# Tuning a minibinder against HolC

The target is HolC, the DNA polymerase III chi subunit from Ectothiorhodospiraceae: MSGQPQPLVRFYVLNRATDPVQRERFACELVAKGLEHGVRHIHIQVHDPQQARRLDTLLWTFRKESFIPHAVQAEAEDEPVVIGDRPEPRPDALLINLAADIPPEWTAFGRVFEVVVQDPEILHTTRSHFRTYQQAGVTPEKHDVR

The starting binder has 73 residues: SLVRMLERAVRFAEEFVEELPDVRRPLAALEQLLERAERQARRGEPDEDEVDEIARRAFEALMELKEIVVEGQ

A model of the two together, with the target as the first chain:
């Protein structure tokens, strides 16, 4: 743990999106992209069980002709994509944080992604996350999404 | 694995049975395919043609399931 470099932290800013569901759908696109690039472990961090269920359904349905192996954490065994609130970090894993806080395990992931939409509460929360990553000595990348 | 994906697909379909009764058809197909996949997994040498056929039919059932869920939303 202490010998690992800090994660790459990236904020995806959806400048034209205002709805939390659009945030969740974009997280599913990031999951698909991660798998395509050979990421073998992806954790989607959420606390709300209903949000976990929406993400589970979205992963089944957001693309017509692809099927992403995934599970909610309580049901997970060997799936590369896990949705839950107790992340299991690995140096090569991706954490996609949709929760209001940053899981303390974040420093042990290879990459941490935050997704921002133009919802006032999400904007406030993710700005706070940005500052926290900076205070930990990380320079987060910003990626504006049209 | 194929067995694991089929188990998860069955559970997904089961969540919609009461709300979207049309999922019963792909659910039944997925359940049959799961049993076939479990039999193959128990063999010392799984039949590759059977595994490929199970996978093809699973894809078709999953496509039907996804369309029903999407249209019912």
């Amino acid at each position: 743990m202490s010998g690992q470099p800090q994660p790459l932290v990236r904020f995806y800013v959806l400048n034209r999106a205002t709805d939390p569901v659009q945030r969740e759908r974009f997280a599913c696109e990031l999951v698909a992209k991660g798998l395509e690039h050979g990421v073998r472990h992806i954790h989607i961090q959420v606390h709300d069980p209903q949000q976990a269920r929406r993400l589970d359904t979205l992963l089944w349905t957001f693309r017509k002709e692809s099927f992403i192996p995934h599970a909610v954490q309580a049901e997970a065994e060997d799936e590369p994509v896990v949705i839950g609130d107790r992340p299991e970090p690995r140096p090569d894993a991706l954490l996609i944080n949709l929760a209001a806080d940053i899981p303390p395990e974040w420093t042990a992931f290879g990459r941490v992604f935050e997704v921002v939409v133009q919802d006032p509460e999400i904007l406030h929360t993710t700005r706070s996350h940005f500052r926290t990553y900076q205070q930990a000595g990380v320079t987060p990348e910003k990626h504006d999404v049209r | 694995s194929l067995v694991r994906m089929l188990e998860r697909a069955v559970r997904f379909a089961e969540e919609f049975v009461e709300e979207l009764p049309d999922v019963r058809r792909p659910l039944a197909a997925l359940e049959q395919l799961l049993e076939r996949a479990e039999r193959q997994a128990r063999r010392g040498e799984p039949d590759e043609d059977e595994v490929d056929e199970i996978a093809r039919r699973a894809f078709e059932a999953l496509m039907e399931l996804k369309e029903i869920v999407v249209e019912g939303q």

The binder's first and third helices face a site comprising the target's helical Arg53, Asp56, Thr57, Trp60 and Thr61, a loop from Arg63 to Phe67, and a stretch from His70 to Glu79. All structures and binding effects here are computed predictions, not laboratory measurements.

## Step 1

Binder Glu15 forms a salt bridge with target Arg53. What does shortening it with E15D do?

Predicted binding is unchanged. Asp15 makes no lasting contact, which suggests the bridge is dispensable. The starting design remains the running best.

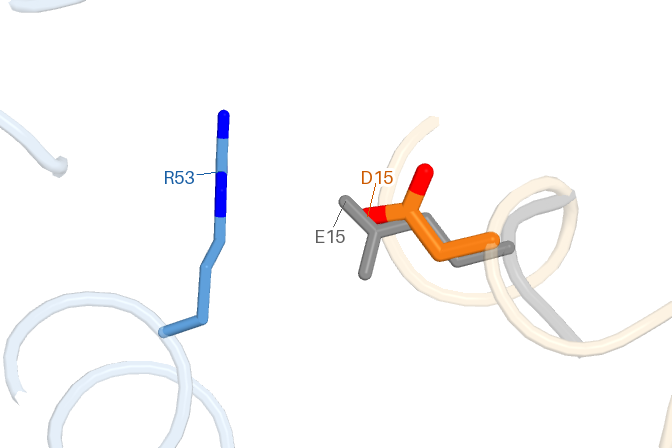
E15D beside target Arg53, with the old side chain gray, the new one orange and target residues blue. Only one of the repeated predictions is pictured each time, with dashes for its possible hydrogen bonds; only those that persist from model to model count as bonds in the text.

## Step 2

Binder Ala61 has no stable contact, Met63 rests against target Lys64 and Glu65, and Lys66 hydrogen-bonds to the backbone of target Trp60, Arg63 and Ser66. How do A61L, M63E and K66R fare?

They leave predicted binding about level and are set aside. Leu61 finds no partner, Glu63 bonds to target Glu65's backbone, and Arg66 lies against target Thr61 and the like-charged Lys64. Gains and losses may cancel.

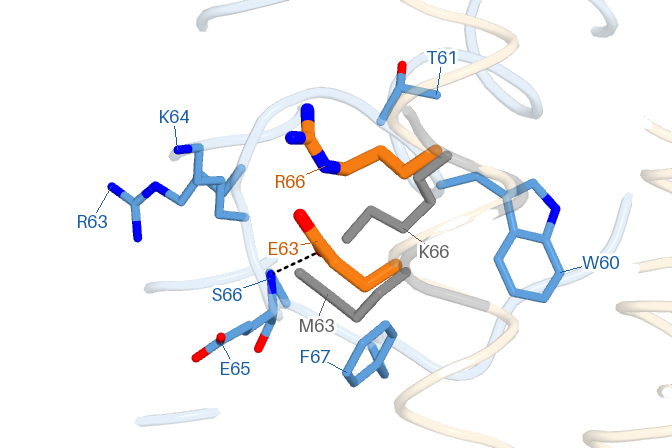
K66R and M63E near target Trp60, Thr61, Lys64 and Glu65.

## Step 3

Binder Arg4 pairs with target Glu77 and Glu79, Arg11 with target Glu75, and Glu15 with target Arg53. What follows from R4K, R11D and E15K?

Predicted binding is essentially unchanged, so the running best stands. Lys4 pairs with target Glu77 and Asp78, Lys15 pairs with target Asp56, and Asp11 loses contact. This charged surface seems to accept several arrangements.

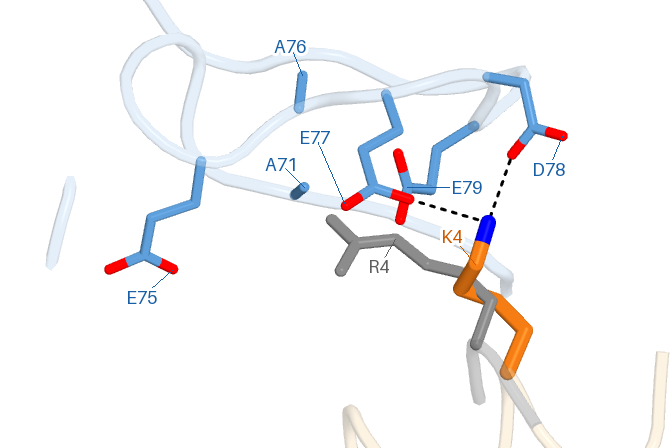
R4K near target Glu75, Glu77, Asp78 and Glu79.

## Step 4

Binder Arg4 and Glu15 make salt bridges, Lys66 grips the target's backbone, and Gln73 grazes target Thr57. What do R4N, E15W, K66W and Q73N do?

Predicted binding is sharply reduced, and the mutations are discarded. The variant has no reliable placement. Tryptophan may be too bulky for Lys66's niche, but no mutation is isolated.

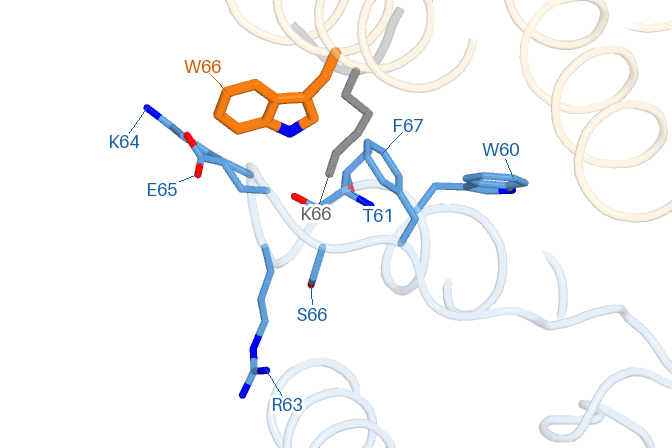
K66W overlaid on the earlier pose, near target Trp60, Arg63 and Ser66.

## Step 5

Binder Met5 touches target Phe67. Arg8 bridges to target Asp56 and Glu75 and lies against Trp60, while Lys66 bonds to the target's loop. What about M5L, R8I and K66V?

This set is rejected, with predicted binding greatly reduced and no trustworthy pose. Valine cannot reproduce lysine's side-chain hydrogen bonds, and two β-branched residues may also strain the helices.

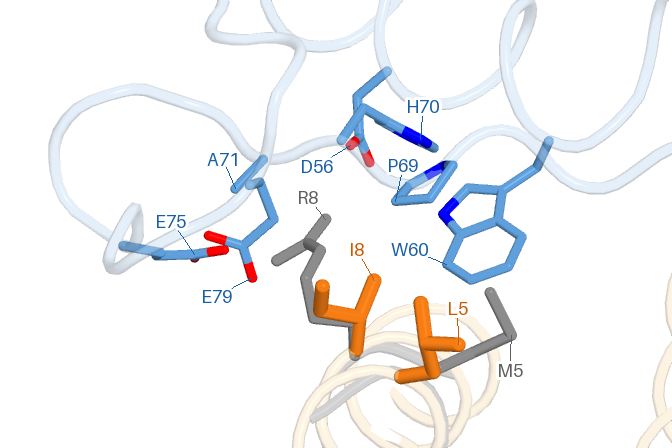
R8I and M5L overlaid on the earlier pose, near target Asp56, Trp60, His70 and Glu75.

## Step 6

Binder Arg4 pairs with target Glu77 and Glu79, Glu15 pairs with target Arg53, Met63 touches target Lys64 and Glu65, and Glu48 has no steady partner. How do R4H, E15R, E48D and M63A perform?

Predicted binding is improved, making this the running best. His4 nestles against target Glu77 and hydrogen-bonds to Glu79. Arg15 reaches target Asp56 and Thr57, despite the nearby positive Arg53. Ala63 only brushes target Lys64, and Asp48 stays uninvolved. The new polar contacts may help, though credit cannot be assigned.

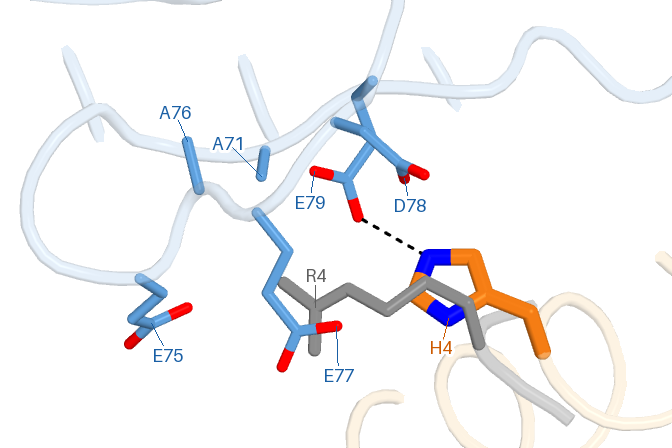
R4H near target Glu75, Glu77 and Glu79.

## Step 7

Binder Arg15 contacts target Arg53, Asp56 and Thr57. What happens with R15F?

Predicted binding is reduced, and Arg15 stays. Phe15 touches only target Arg53. Since Asp15 was tolerated without contacts, lost bonds may be only part of the cause: a hydrophobic ring probably suits this polar patch poorly.

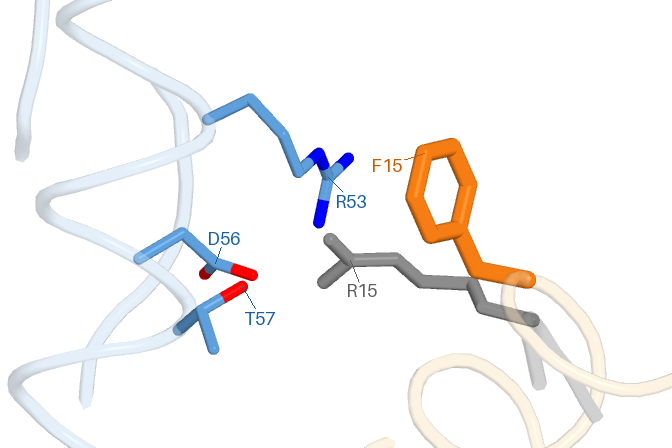
R15F beside target Arg53, Asp56 and Thr57.

## Step 8

In the running best, Arg11 has no steady partner, Phe12 covers target Thr57 and Trp60, Phe16 skims target Thr57, and Leu62 meets target Trp60. What comes of R11P, F12R, F16N and L62V?

A steep reduction in predicted binding rules them out. No dependable pose emerges. Proline may disrupt the first helix, while the other mutations likely weaken hydrophobic packing around target Trp60.

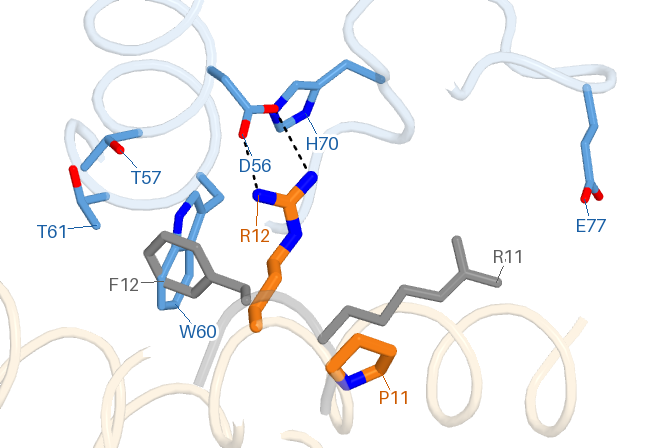
F12R and R11P near target Thr57, Trp60 and Thr61.

## Step 9

Binder Arg8 touches target Trp60, Glu75 and Glu79, Arg15 pairs with target Asp56, Phe59 meets target Phe67, and Lys66 bonds to the target's loop. What is the effect of R8V, R15N, F59I and K66S?

The variant shows reduced predicted binding and is dropped. Val8 scarcely reaches the target, Asn15 and Ile59 lose contact, and Ser66 retains only target Thr61. The side chains appear collectively too short.

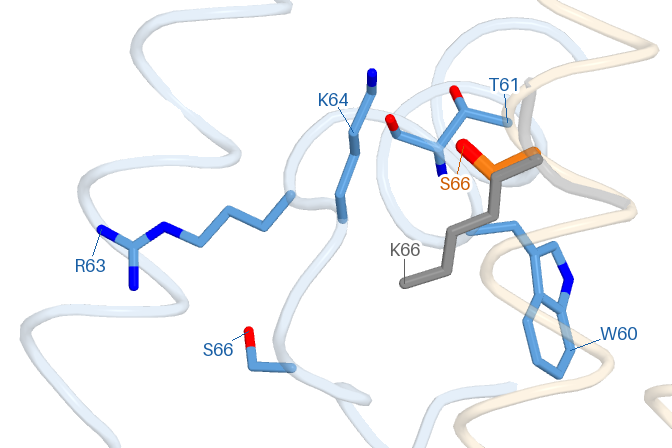
K66S near target Trp60, Thr61, Arg63, Lys64 and Ser66.

## Step 10

Binder Ala63 just brushes target Lys64. What does restoring methionine with A63M do?

It gives improved predicted binding and becomes the running best. Met63 lies against target Glu65 and Phe67, and binder Leu62 regains contact with that ring. A long, flexible side chain probably fills space that alanine leaves empty, suggesting step 6 succeeded despite M63A.

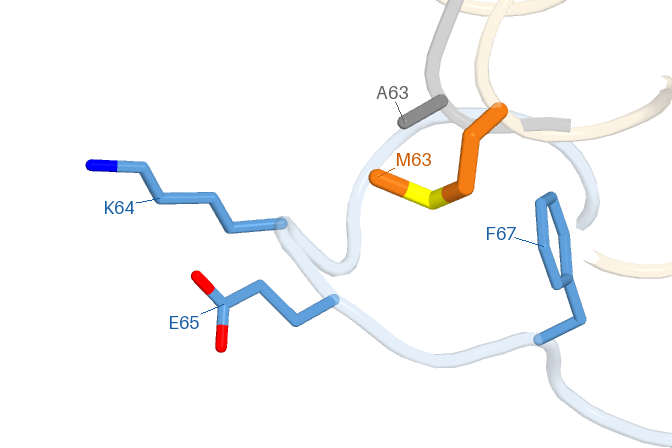
A63M beside target Lys64, Glu65 and Phe67.

## Step 11

Binder Arg11 now forms a salt bridge with target Glu75. How does R11Y compare?

Predicted binding is heavily reduced, so Arg11 remains. Tyr11 hardly reaches target Glu75. The lost bridge cannot easily explain so large a fall, since steps 3 and 6 managed without it. The ring itself may be unsuitable.

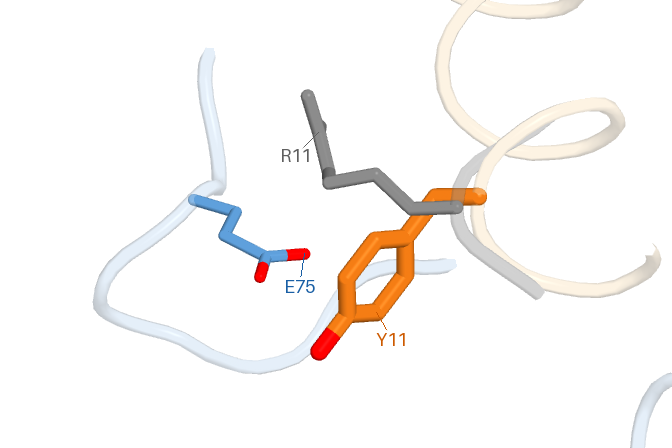
R11Y beside target Glu75.

## Step 12

Binder Phe12, Phe59 and Leu62 together cover target Trp60 and Phe67, while Lys66 bonds to the backbone of target Arg63 and Lys64. What do F12L, F59Y, L62V and K66E bring?

They bring much reduced predicted binding, with no credible pose, and are abandoned. Smaller side chains may loosen the packing, and glutamate cannot donate hydrogen bonds to backbone carbonyls as lysine can.

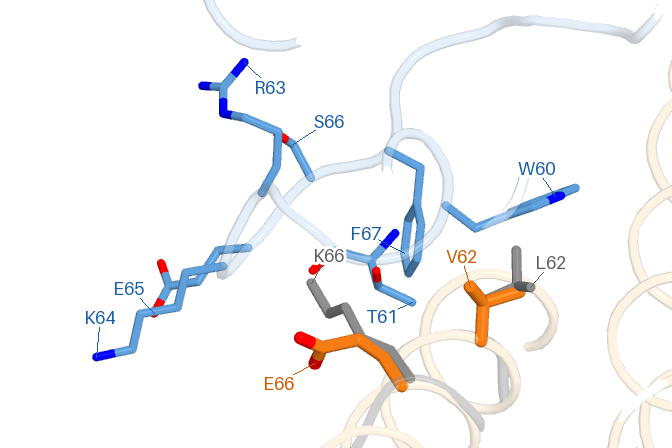
K66E and L62V overlaid on the earlier pose, near target Trp60, Arg63, Lys64 and Phe67.

## Step 13

Binder Arg11 pairs with target Glu75, Arg15 contacts target Asp56 and Thr57, and Met63 meets target Glu65 and Phe67. Where do R11Y, R15Y and M63I lead?

Predicted binding is again strongly reduced, and the running best holds. Both tyrosines merely graze target Arg53, and Ile63 only skims target Lys64. R11Y caused a large loss alone, so it could account for this one.

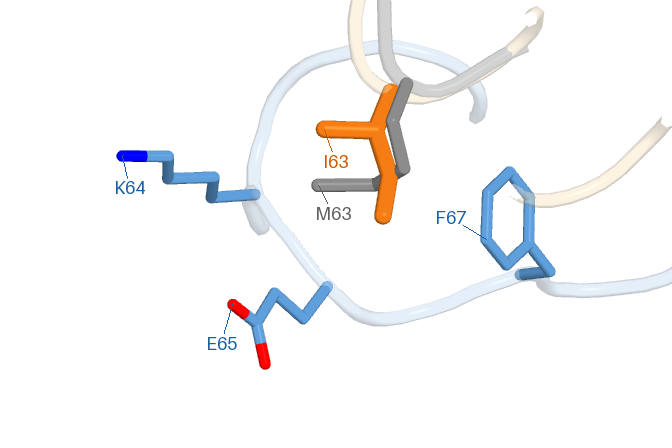
M63I beside target Lys64, Glu65 and Phe67.

## Step 14

Binder Arg11 pairs with target Glu75, Phe12 covers target Thr57 and Trp60, and Phe16 and Val69 lightly touch target Thr57 and Thr61, respectively. How do R11S, F12Y, F16V and V69I fare?

With predicted binding reduced, none is kept. Ser11 hydrogen-bonds to target Glu75, Tyr12 bonds to target Thr57, Ile69 settles against target Thr61, and Val16 loses contact. Binder His4 trades its bonds to target Glu75 and Glu79 for one to Asp78. These contacts do not clearly explain the decline.

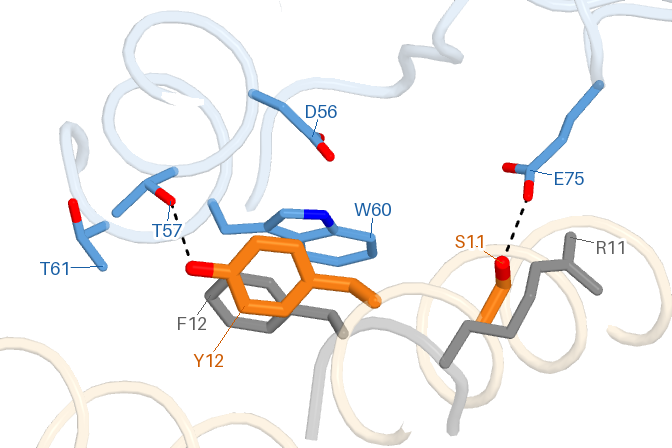
F12Y and R11S near target Asp56, Thr57, Trp60 and Glu75.

## Step 15

Binder Ala9 and Leu62 touch target Trp60, Leu62 also meets target Phe67, and Lys66 bonds to the target's loop. What results from A9P, L62M and K66R?

The result is reduced predicted binding, so the set is discarded. Pro9 still touches target Trp60, Met62 keeps only target Phe67, and Arg66 preserves the backbone bonds. Arg66 was tolerated in step 2, making the mid-helix proline or lost packing likelier causes.

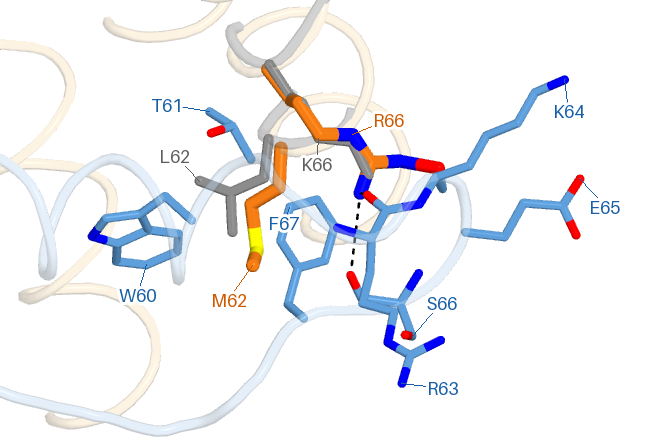
K66R and L62M near target Trp60, Arg63, Lys64 and Phe67.

## Step 16

Binder Arg8 touches target Trp60, His70 and Ala71, Arg15 contacts target Asp56 and Thr57, and Glu71 has no stable partner. What do R8L, R15Q and E71A do?

Predicted binding is improved, and all three are carried forward. Leu8 fits against target Ala71, Glu75 and Glu79, Gln15 lightly touches target Arg53 and Asp56, and binder Ala71 makes no steady contact. Leucine may combine useful packing with better helix stability than isoleucine or valine, but no mutation is isolated.

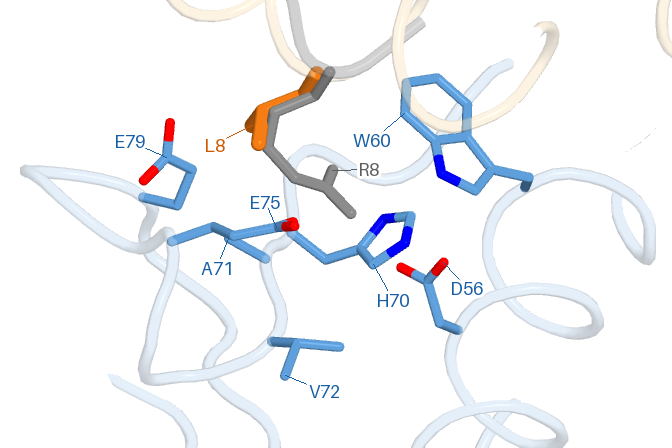
R8L near target Trp60, Ala71, Glu75 and Glu79.

## The resulting design

Step 16 gives the best design overall: SLVHMLELAVRFAEQFVEELPDVRRPLAALEQLLERAERQARRGEPDDDEVDEIARRAFEALMELKEIVVAGQ

It carries R4H, R8L, E15Q, E48D and E71A. Its interface is modelled with confidence, and predicted binding is greatly improved over the start.

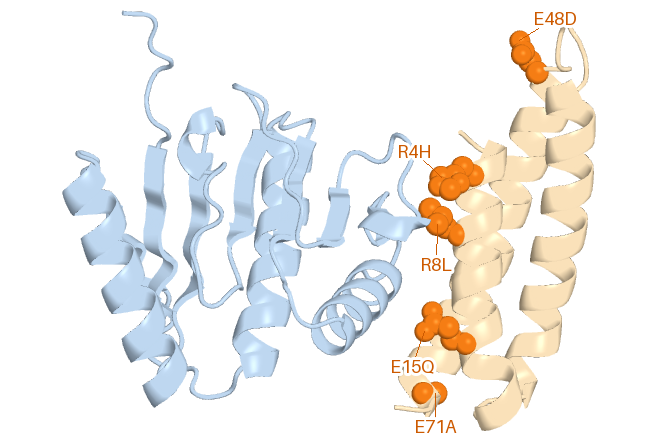
The final complex, with the target pale blue, the binder pale orange and side chains that differ from the start as orange spheres.

## What this target wants

The predictions favor hydrophobic coverage of target Trp60 and Phe67 by binder Ala9, Phe12, Phe59, Leu62 and Met63, with Val70 against target Thr61. Methionine over alanine at position 63 is the only gain shown by a single mutation.

Binder position 66 appears to need a long, positive side chain that reaches the target loop's backbone. Near the target's acidic stretch, the best design uses His4 for hydrogen bonding, Leu8 for packing and Arg11 alongside. Position 15 accepts several polar residues and needs no salt bridge.

The predictions disfavor tyrosine at binder position 11 and phenylalanine at 15. Evidence from combined mutations also cautions against prolines in the first helix, smaller hydrophobic residues at 12, 59 and 62, and short, acidic or aromatic residues at 66.